# Antibody replacements against a *Fructilactobacillus sanfranciscensis* methyltransferase domain-containing protein

Target sequence: MQLLDMGTGGGELLKKFNHPAKNTQVTEAWEPNIKLLKQTLAIEGVRVIENEHEADIPVADNSLDMITNSHAAFDAELVKQKLKQNGLFITQQVGALNNYSLSRYLDHNHQIAYPDNTLFNTVMTFEKLGFEIIYFAEYRPVMKFFDVGAIVYYASVIPWEFPDFSVENNLCELQNLAKIIHQFRSISTNEDRFIMIARKK

Starting antibody Fv, numbered sequentially along each chain: VH: QVQLVQSGAEVKKPGSSVKVSCKASGGGFKLYAIIWVRQAPGQGLEWMGRIRPLFDSTNYAQKFQGRVTITADKSTTTAYMELSSLRSEDTAVYYCARRLDFRIPKDTEDWGQGTLVTVSS VL: DIQMTQSPSTLSASVGDRVTITCRASQSVYSILAWYQQKPGKAPKLLIYKAKRLESGVPSRFSGSGSGTEFTLTISSLQPDDFATYYCQQRLELPYTFGQGTKLEIK

Backbone model:
């Protein structure tokens, strides 16, 4: 069974699968993670593919039995093209409205980076491509920030939601958030998460 | 609206260096790659190198390794390409381009107007 | 480095003609290939990415096809604005090499 894990990060979830390295490929576009993977999974025999854009899948057509995707961009037509007949696409995603109130406060001109990245649009896109939708779910849990340091860290790990963020540029907003946290103990916002499992017929 | 504005034309002597600037507008500078491409008179396009400001990382075509330095200044949203040990065959129009590189949802590619560098004795 | 070879080097055609330009890679680039149009004195303009997807604002008379090592750019009904030089570029691995170009001239 040929497995590709898109945007694998440090490979932690992939290691839990315990799939043979010679039948495992990963893509990664985030340079710190690429450096880590070359020192870890690549040594174990996993093919590590450095792609320019997360959605790229530089493998042969109809070559994969399963594609897994945790929080990475994807192109549904490309996913279909690379899967074998009856192959599975499994994705868990951070949806379009993830922590929107915080993003909007830090940037009054904030535009949702991936407005079509919703469960509904994803399911409909794969249905139109002829996939069988085996499973889907979504939920919006509360996320709390107890200090501005946590907010600064959060913005640093998801820079596509905060393209012009810096402590220097956002000092006034961070000072105001610090006052709010001091008075009310935390700031709450909502995550937006969904999962889908689809089979290429 | 994204615009890339390059510095003006230059005339250089063999053995010297040139530094071309590329000022980007429209926000999100740290998230896009800036690439440099040149075109000698009557010739095709030649990929020179890339900088990713988010990672402060560069990649160069082997042909230019050791002679080219690409940098970026996030505070001024400006990229620079410096080519040293100039030769007559380095006479070309030098372009910068801003390209979707990671997961930026807007799939646009923007090019600077080009900078003519003439190397003559 | 992946070598990109275009053919023909020059193509003469009339308004209304259907034209095709080919691009061959020295090894598979899967579908990670772009086509550019360039007019004299202007920067290149992206037409097609991922082998066959039209960039926003590109007329539907342009189409791309192919995968692996062989790719085709087709203009279904040539217009006066289409006389230019066309380049393919692979974006699979660094350096992202261009083809040598195909000059499309008015007959």

All structures and binding effects described here are computational predictions that await experimental testing.

## 1. Heavy G28F/light S31D

Heavy Gly28 (CDR-H1) hydrogen-bonds through its backbone to target Asp164, and light Ser31 (CDR-L1) bonds to target Gln81. The modelled interface deteriorates, so the starting design remains the parent. Phe28 meets target Gln111, Ala113 and Pro163 but loses the backbone bond. Asp31 keeps the Gln81 bond and pairs with target Lys82, yet lies near target Asp61, where repulsion may offset that gain.

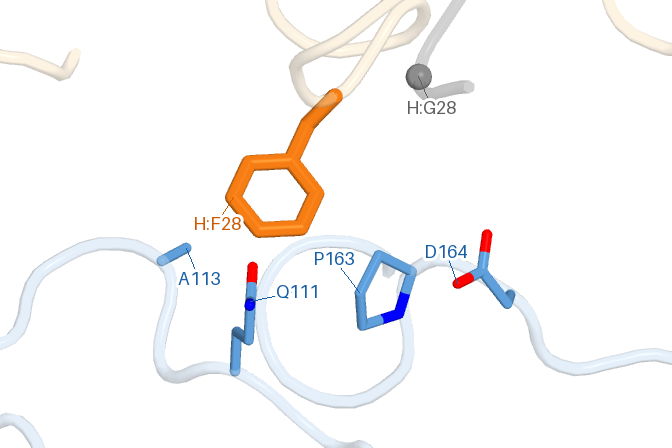
Heavy G28F near target Gln111, Ala113, Pro163 and Asp164, with the old side chain gray, the new orange and the target blue. Each close-up shows one of several predicted models, with close polar atoms joined by dashes; the discussion ignores those that don't recur across predictions.

## 2. Heavy D101L/R103G

In CDR-H3, Asp101 sits near the like-charged target Glu52. Arg103 forms a salt bridge with target Glu54, bonds to the His71 backbone and rests against Tyr114 and Trp160. Predicted binding is essentially unchanged, and the parent stays. Both new residues make backbone bonds to target Glu54, and Gly103 also to His53. These bonds and relief of the repulsion may compensate for the missing arginine.

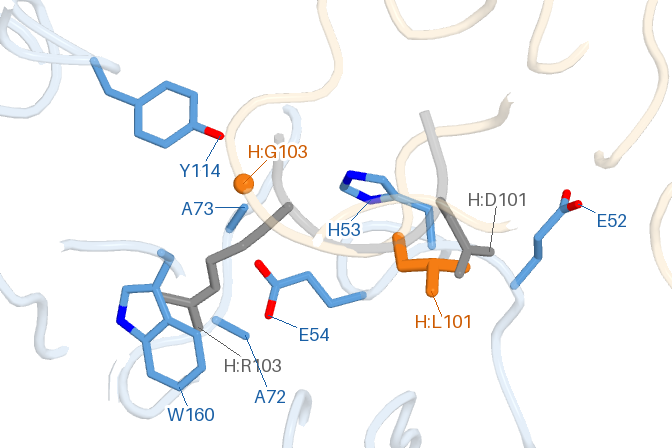
Heavy D101L/R103G beside target Glu52, His53, Glu54, Tyr114 and Trp160.

## 3. Heavy L54F/L100K/light R91K

Heavy Leu54 (CDR-H2) contacts target Trp30 and Pro159, while heavy Leu100 (CDR-H3) and light Arg91 (CDR-L3) only graze target His53 and Glu52, respectively. The mutant is predicted to bind more tightly and becomes the parent. Phe54 keeps the leucine's partners and adds target Val157, whereas neither lysine engages appreciably. Fuller coverage of this nonpolar patch is a plausible explanation, although the ring is not tested alone.

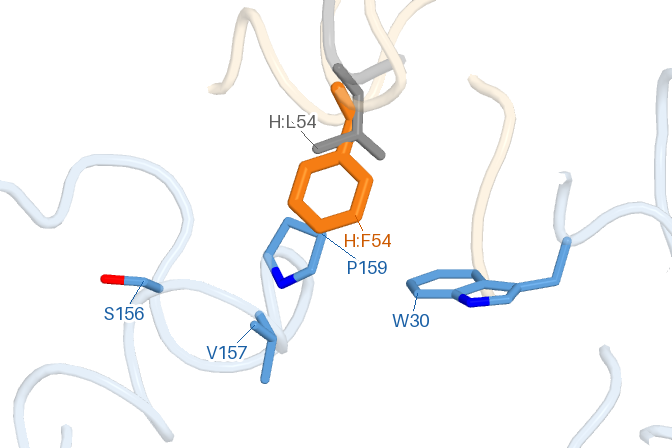
Heavy L54F among target Trp30, Val157 and Pro159.

## 4. Heavy G27S/F54L/F55Y

Gly27 (CDR-H1) brushes target Asp164. In CDR-H2, Phe54 covers target Trp30, Val157 and Pro159, and Phe55 lies against Trp30, Glu31 and Pro32. This combination is a poorer predicted binder and is set aside. Ser27 remains peripheral, Leu54 retains only target Pro159, and Tyr55 only Trp30. Heavy Arg52 also loses its salt bridge to target Glu31, suggesting that the loop fits less closely.

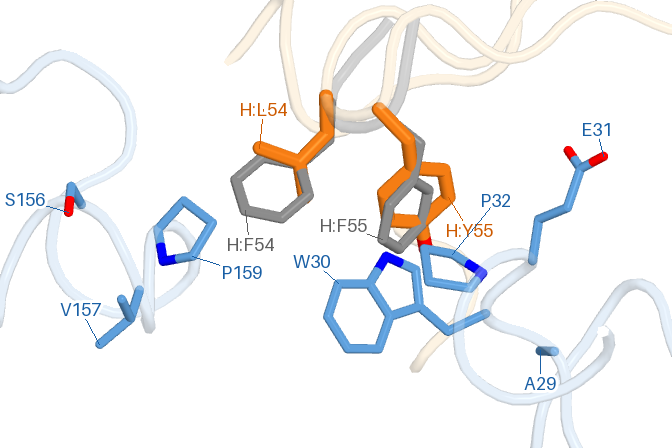
Heavy F54L/F55Y near target Trp30, Glu31, Pro32, Val157 and Pro159.

## 5. Heavy I104S/light R53Y

Heavy Ile104 (CDR-H3) touches target Ala113 and makes a backbone bond to His53. Light Arg53 (CDR-L2) forms salt bridges with target Asp75 and helical Glu77. The mutant is predicted to bind more weakly than the parent, which is retained. Both new residues make only glancing contact. Neutral tyrosine cannot replace the charge pairing, and the loss of the isoleucine's contacts may add to the cost.

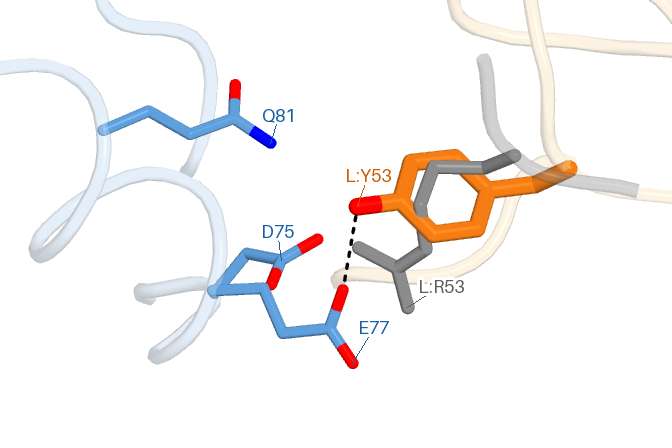
Light R53Y facing target Asp75, Glu77 and Gln81.

## 6. Heavy F54M/R103W

Phe54 spans target Trp30, Val157 and Pro159, while Arg103 bonds to target Glu54 and His71 and leans on Trp160. The modelled interface deteriorates sharply, and neither replacement is kept. Met54 loses the Val157 contact. Trp103 lies against target Ala113, Tyr114 and Trp160 without the arginine's polar bonds, and heavy Ile104 loses its bond to target His53. The bulky ring may displace the CDR-H3 backbone.

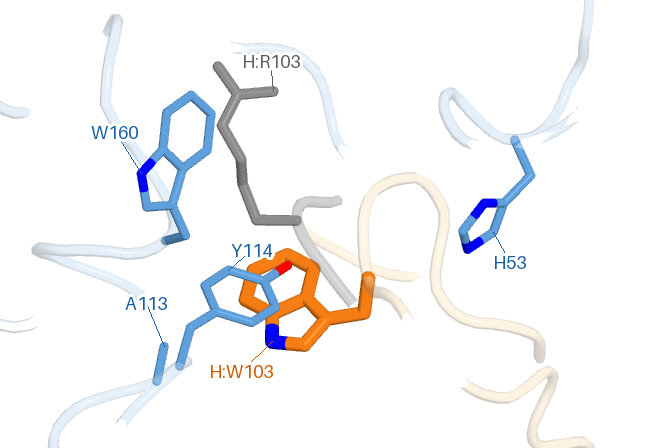
Heavy R103W near target His53, Ala113, Tyr114 and Trp160, with the old binder laid onto the new pose.

## 7. Heavy R103K/I104R/light Y30H

Heavy Arg103 links target Glu54, His71 and Trp160, and heavy Ile104 contacts target His53 and Ala113. Light Tyr30 (CDR-L1) covers the target loop at Pro58, Val59 and Ala60. The result is a much poorer predicted binder, leaving the parent in place. Lys103 still reaches target His71 but loses Glu54, so charge alone apparently does not reproduce arginine's interactions. Arg104 bonds to target His53 but leaves Ala113, and the smaller His30 bonds to the Pro58 backbone but misses Ala60. Any of these losses could contribute.

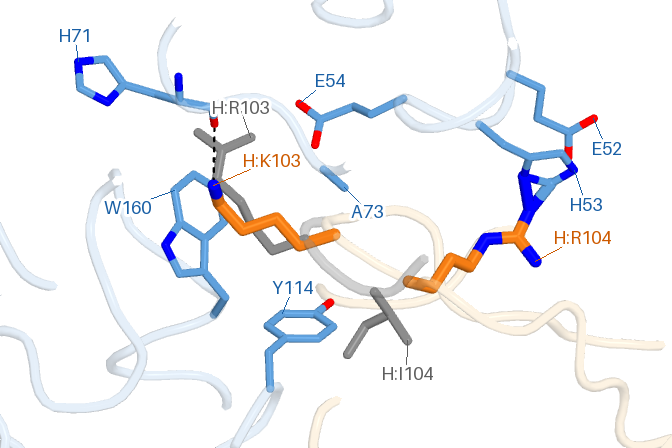
Heavy R103K/I104R near target His53, Glu54, His71, Tyr114 and Trp160.

## 8. Heavy L31R/light S31A

Heavy Leu31 (CDR-H1) nestles against target Pro159, Trp160 and Pro163, and light Ser31 hydrogen-bonds to helical target residues Gln81 and Lys82. Predicted binding is far weaker, and the mutant is discarded. Arg31 loses Pro163 and brings a charge to a nonpolar patch, while Ala31 has no hydroxyl and no stable contact. Both changes probably suit their surroundings less well.

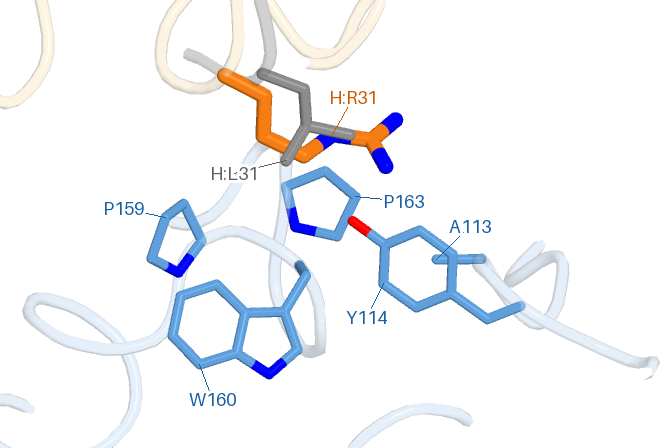
Heavy L31R beside target Pro159, Trp160 and Pro163.

## 9. Heavy D101V/I104T

Asp101 still lies near the negative charge of target Glu52, and Ile104 contacts target Ala113 and bonds to His53. The modelled interface improves, and this mutant becomes the parent. Val101 rests against target Glu52 and His53 and makes a backbone bond with Glu54. Thr104 keeps the His53 bond but leaves Ala113. Removing an acid from an acidic surface probably helps, as it may have in mutant 2, though neither mutant isolates that effect.

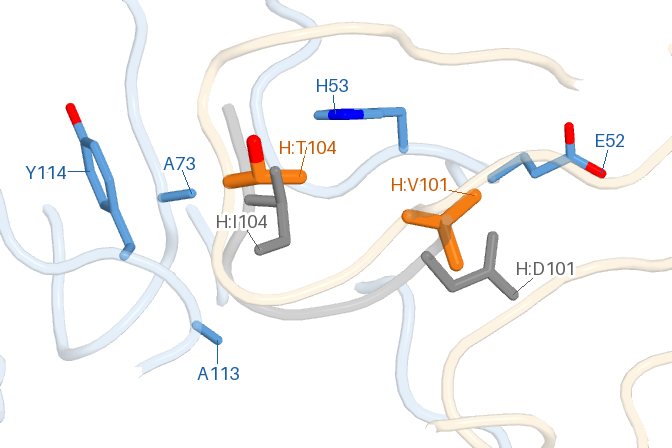
Heavy D101V/I104T near target Glu52, His53 and Ala113.

## 10. Heavy F102L/P105L/light Y30K

In CDR-H3, Phe102 contacts target Ala29 and Trp30, and Pro105 contacts target Tyr114. Light Tyr30 lies across target Pro58, Val59 and Ala60. This mutant is a far poorer predicted binder, and the parent stands. No reliable binding arrangement emerges, so new contacts cannot be assigned. Losing aromatic surface and the proline's loop constraint together may be responsible.

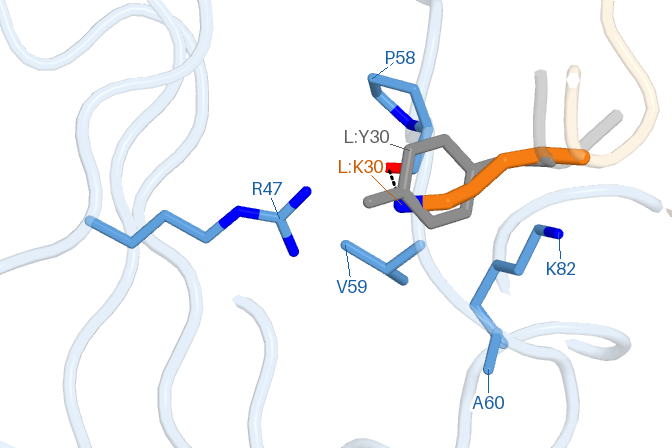
Light Y30K at target Pro58, Val59 and Ala60.

## 11. Light Y30W/S31K

Tyr30 covers target Pro58, Val59 and Ala60, and Ser31 bonds to target Lys82. The mutant is predicted to bind much more weakly and is not carried forward. Trp30 keeps the same partners, while Lys31 pairs with target Asp61 and bonds to Gln81. These apparently favorable contacts do not explain the decline.

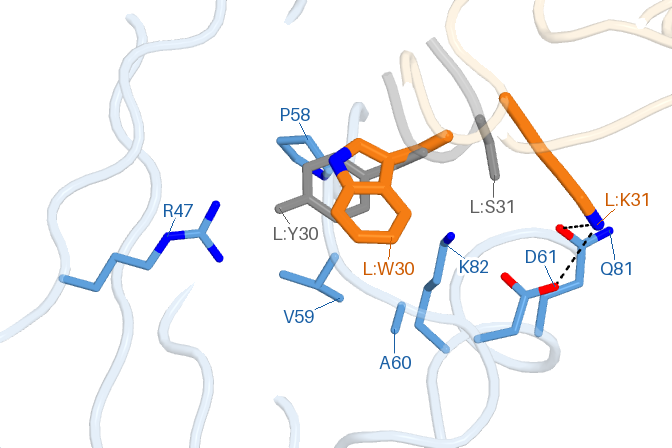
Light Y30W/S31K near target Pro58, Val59, Ala60, Asp61, Gln81 and Lys82.

## 12. Heavy R52S/F55Y/R103Y

Arg52 (CDR-H2) forms salt bridges with target Glu31 and Glu50, and Phe55 contacts target Trp30, Glu31 and Pro32. Arg103 bonds to target Glu54 and His71 and touches Trp160. The modelled interface deteriorates markedly, so the parent is unchanged. Ser52 makes no lasting contact, and Tyr55 again retains only Trp30. Tyr103 gains target Ala113 and Tyr114 but loses the His71 bond. Heavy Ser57 also releases target Glu31, suggesting that weakened CDR-H2 anchoring contributes.

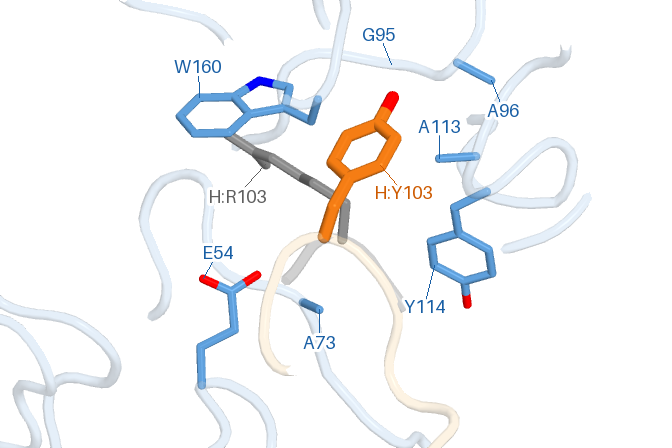
Heavy R103Y near target Glu54, Ala113, Tyr114 and Trp160.

## 13. Heavy R99Y/D107E

In CDR-H3, Arg99 forms a salt bridge with target Glu52 and touches His53, which Asp107 only skims. The mutant is a better predicted binder and becomes the parent. Tyr99 hydrogen-bonds to Glu52 and lies against both Glu52 and His53. The longer Glu107 reaches His53, though it approaches the like-charged target Asp56. Heavy Arg52 now pairs with target Glu52 instead of Glu50, so the design may gain packing while preserving charge pairing.

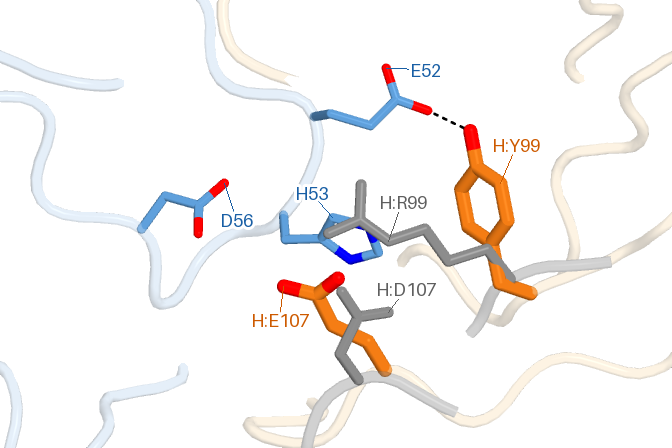
Heavy R99Y/D107E around target Glu52, His53 and Asp56.

## 14. Heavy F102V/R103V

Phe102 contacts target Trp30, Pro159 and Trp160, while Arg103 bonds to target Glu54 and His71 and lies against Tyr114 and Trp160. With both replaced, the modelled interface deteriorates, and the parent is kept. Val102 touches target Trp30 and Glu54, and Val103 touches Ala113 and Trp160 while keeping the backbone bond to Glu54. The short side chains probably cover this aromatic region less fully, and the His71 bond is gone.

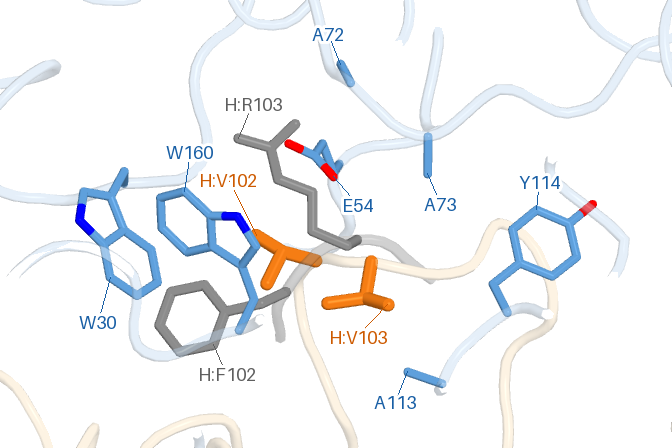
Heavy F102V/R103V among target Trp30, Glu54, Ala113, Tyr114 and Trp160.

## The resulting design

The best design is mutant 13, carrying heavy L54F/R99Y/L100K/D101V/I104T/D107E and light R91K. It is predicted to bind far more tightly than the starting antibody, with a confidently modelled interface.

Final sequence: VH: QVQLVQSGAEVKKPGSSVKVSCKASGGGFKLYAIIWVRQAPGQGLEWMGRIRPFFDSTNYAQKFQGRVTITADKSTTTAYMELSSLRSEDTAVYYCARYKVFRTPKETEDWGQGTLVTVSS VL: DIQMTQSPSTLSASVGDRVTITCRASQSVYSILAWYQQKPGKAPKLLIYKAKRLESGVPSRFSGSGSGTEFTLTISSLQPDDFATYYCQQKLELPYTFGQGTKLEIK

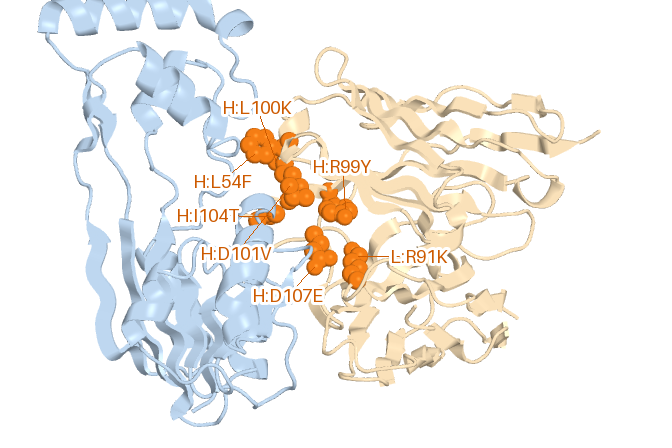
The final complex, with the target pale blue, the binder pale orange and side chains that differ from the start as orange spheres.

## What the predictions favor

Because every mutant combines replacements, preferences at single positions remain inferences. The nonpolar target surface around Trp30, Pro159, Trp160 and Pro163 favors phenylalanine at heavy 54, 55 and 102 and leucine at heavy 31. Target Pro58 to Ala60 favors light Tyr30, as every mutant replacing it fares far worse.

The target's acids favor positive partners: heavy Arg50 and Arg52 for Glu52, heavy Arg52 also for Glu31, light Lys50 for Asp56, and light Arg53 for Asp75 and Glu77. Around target Glu52 and His53, the predictions favor tyrosine at heavy 99 and an uncharged residue at heavy 101, together with threonine at 104 and glutamate at 107. Heavy 103 favors arginine, whose backbone bonds to target Glu54, although glycine is tolerated alongside Leu101.

The predictions discourage an acid at heavy 101, a charge at heavy 31, tyrosine at heavy 55, aromatic rings at heavy 103 and replacement of light Ser31. They also caution against giving up the arginines that pair with the target's acids at heavy 52 and light 53.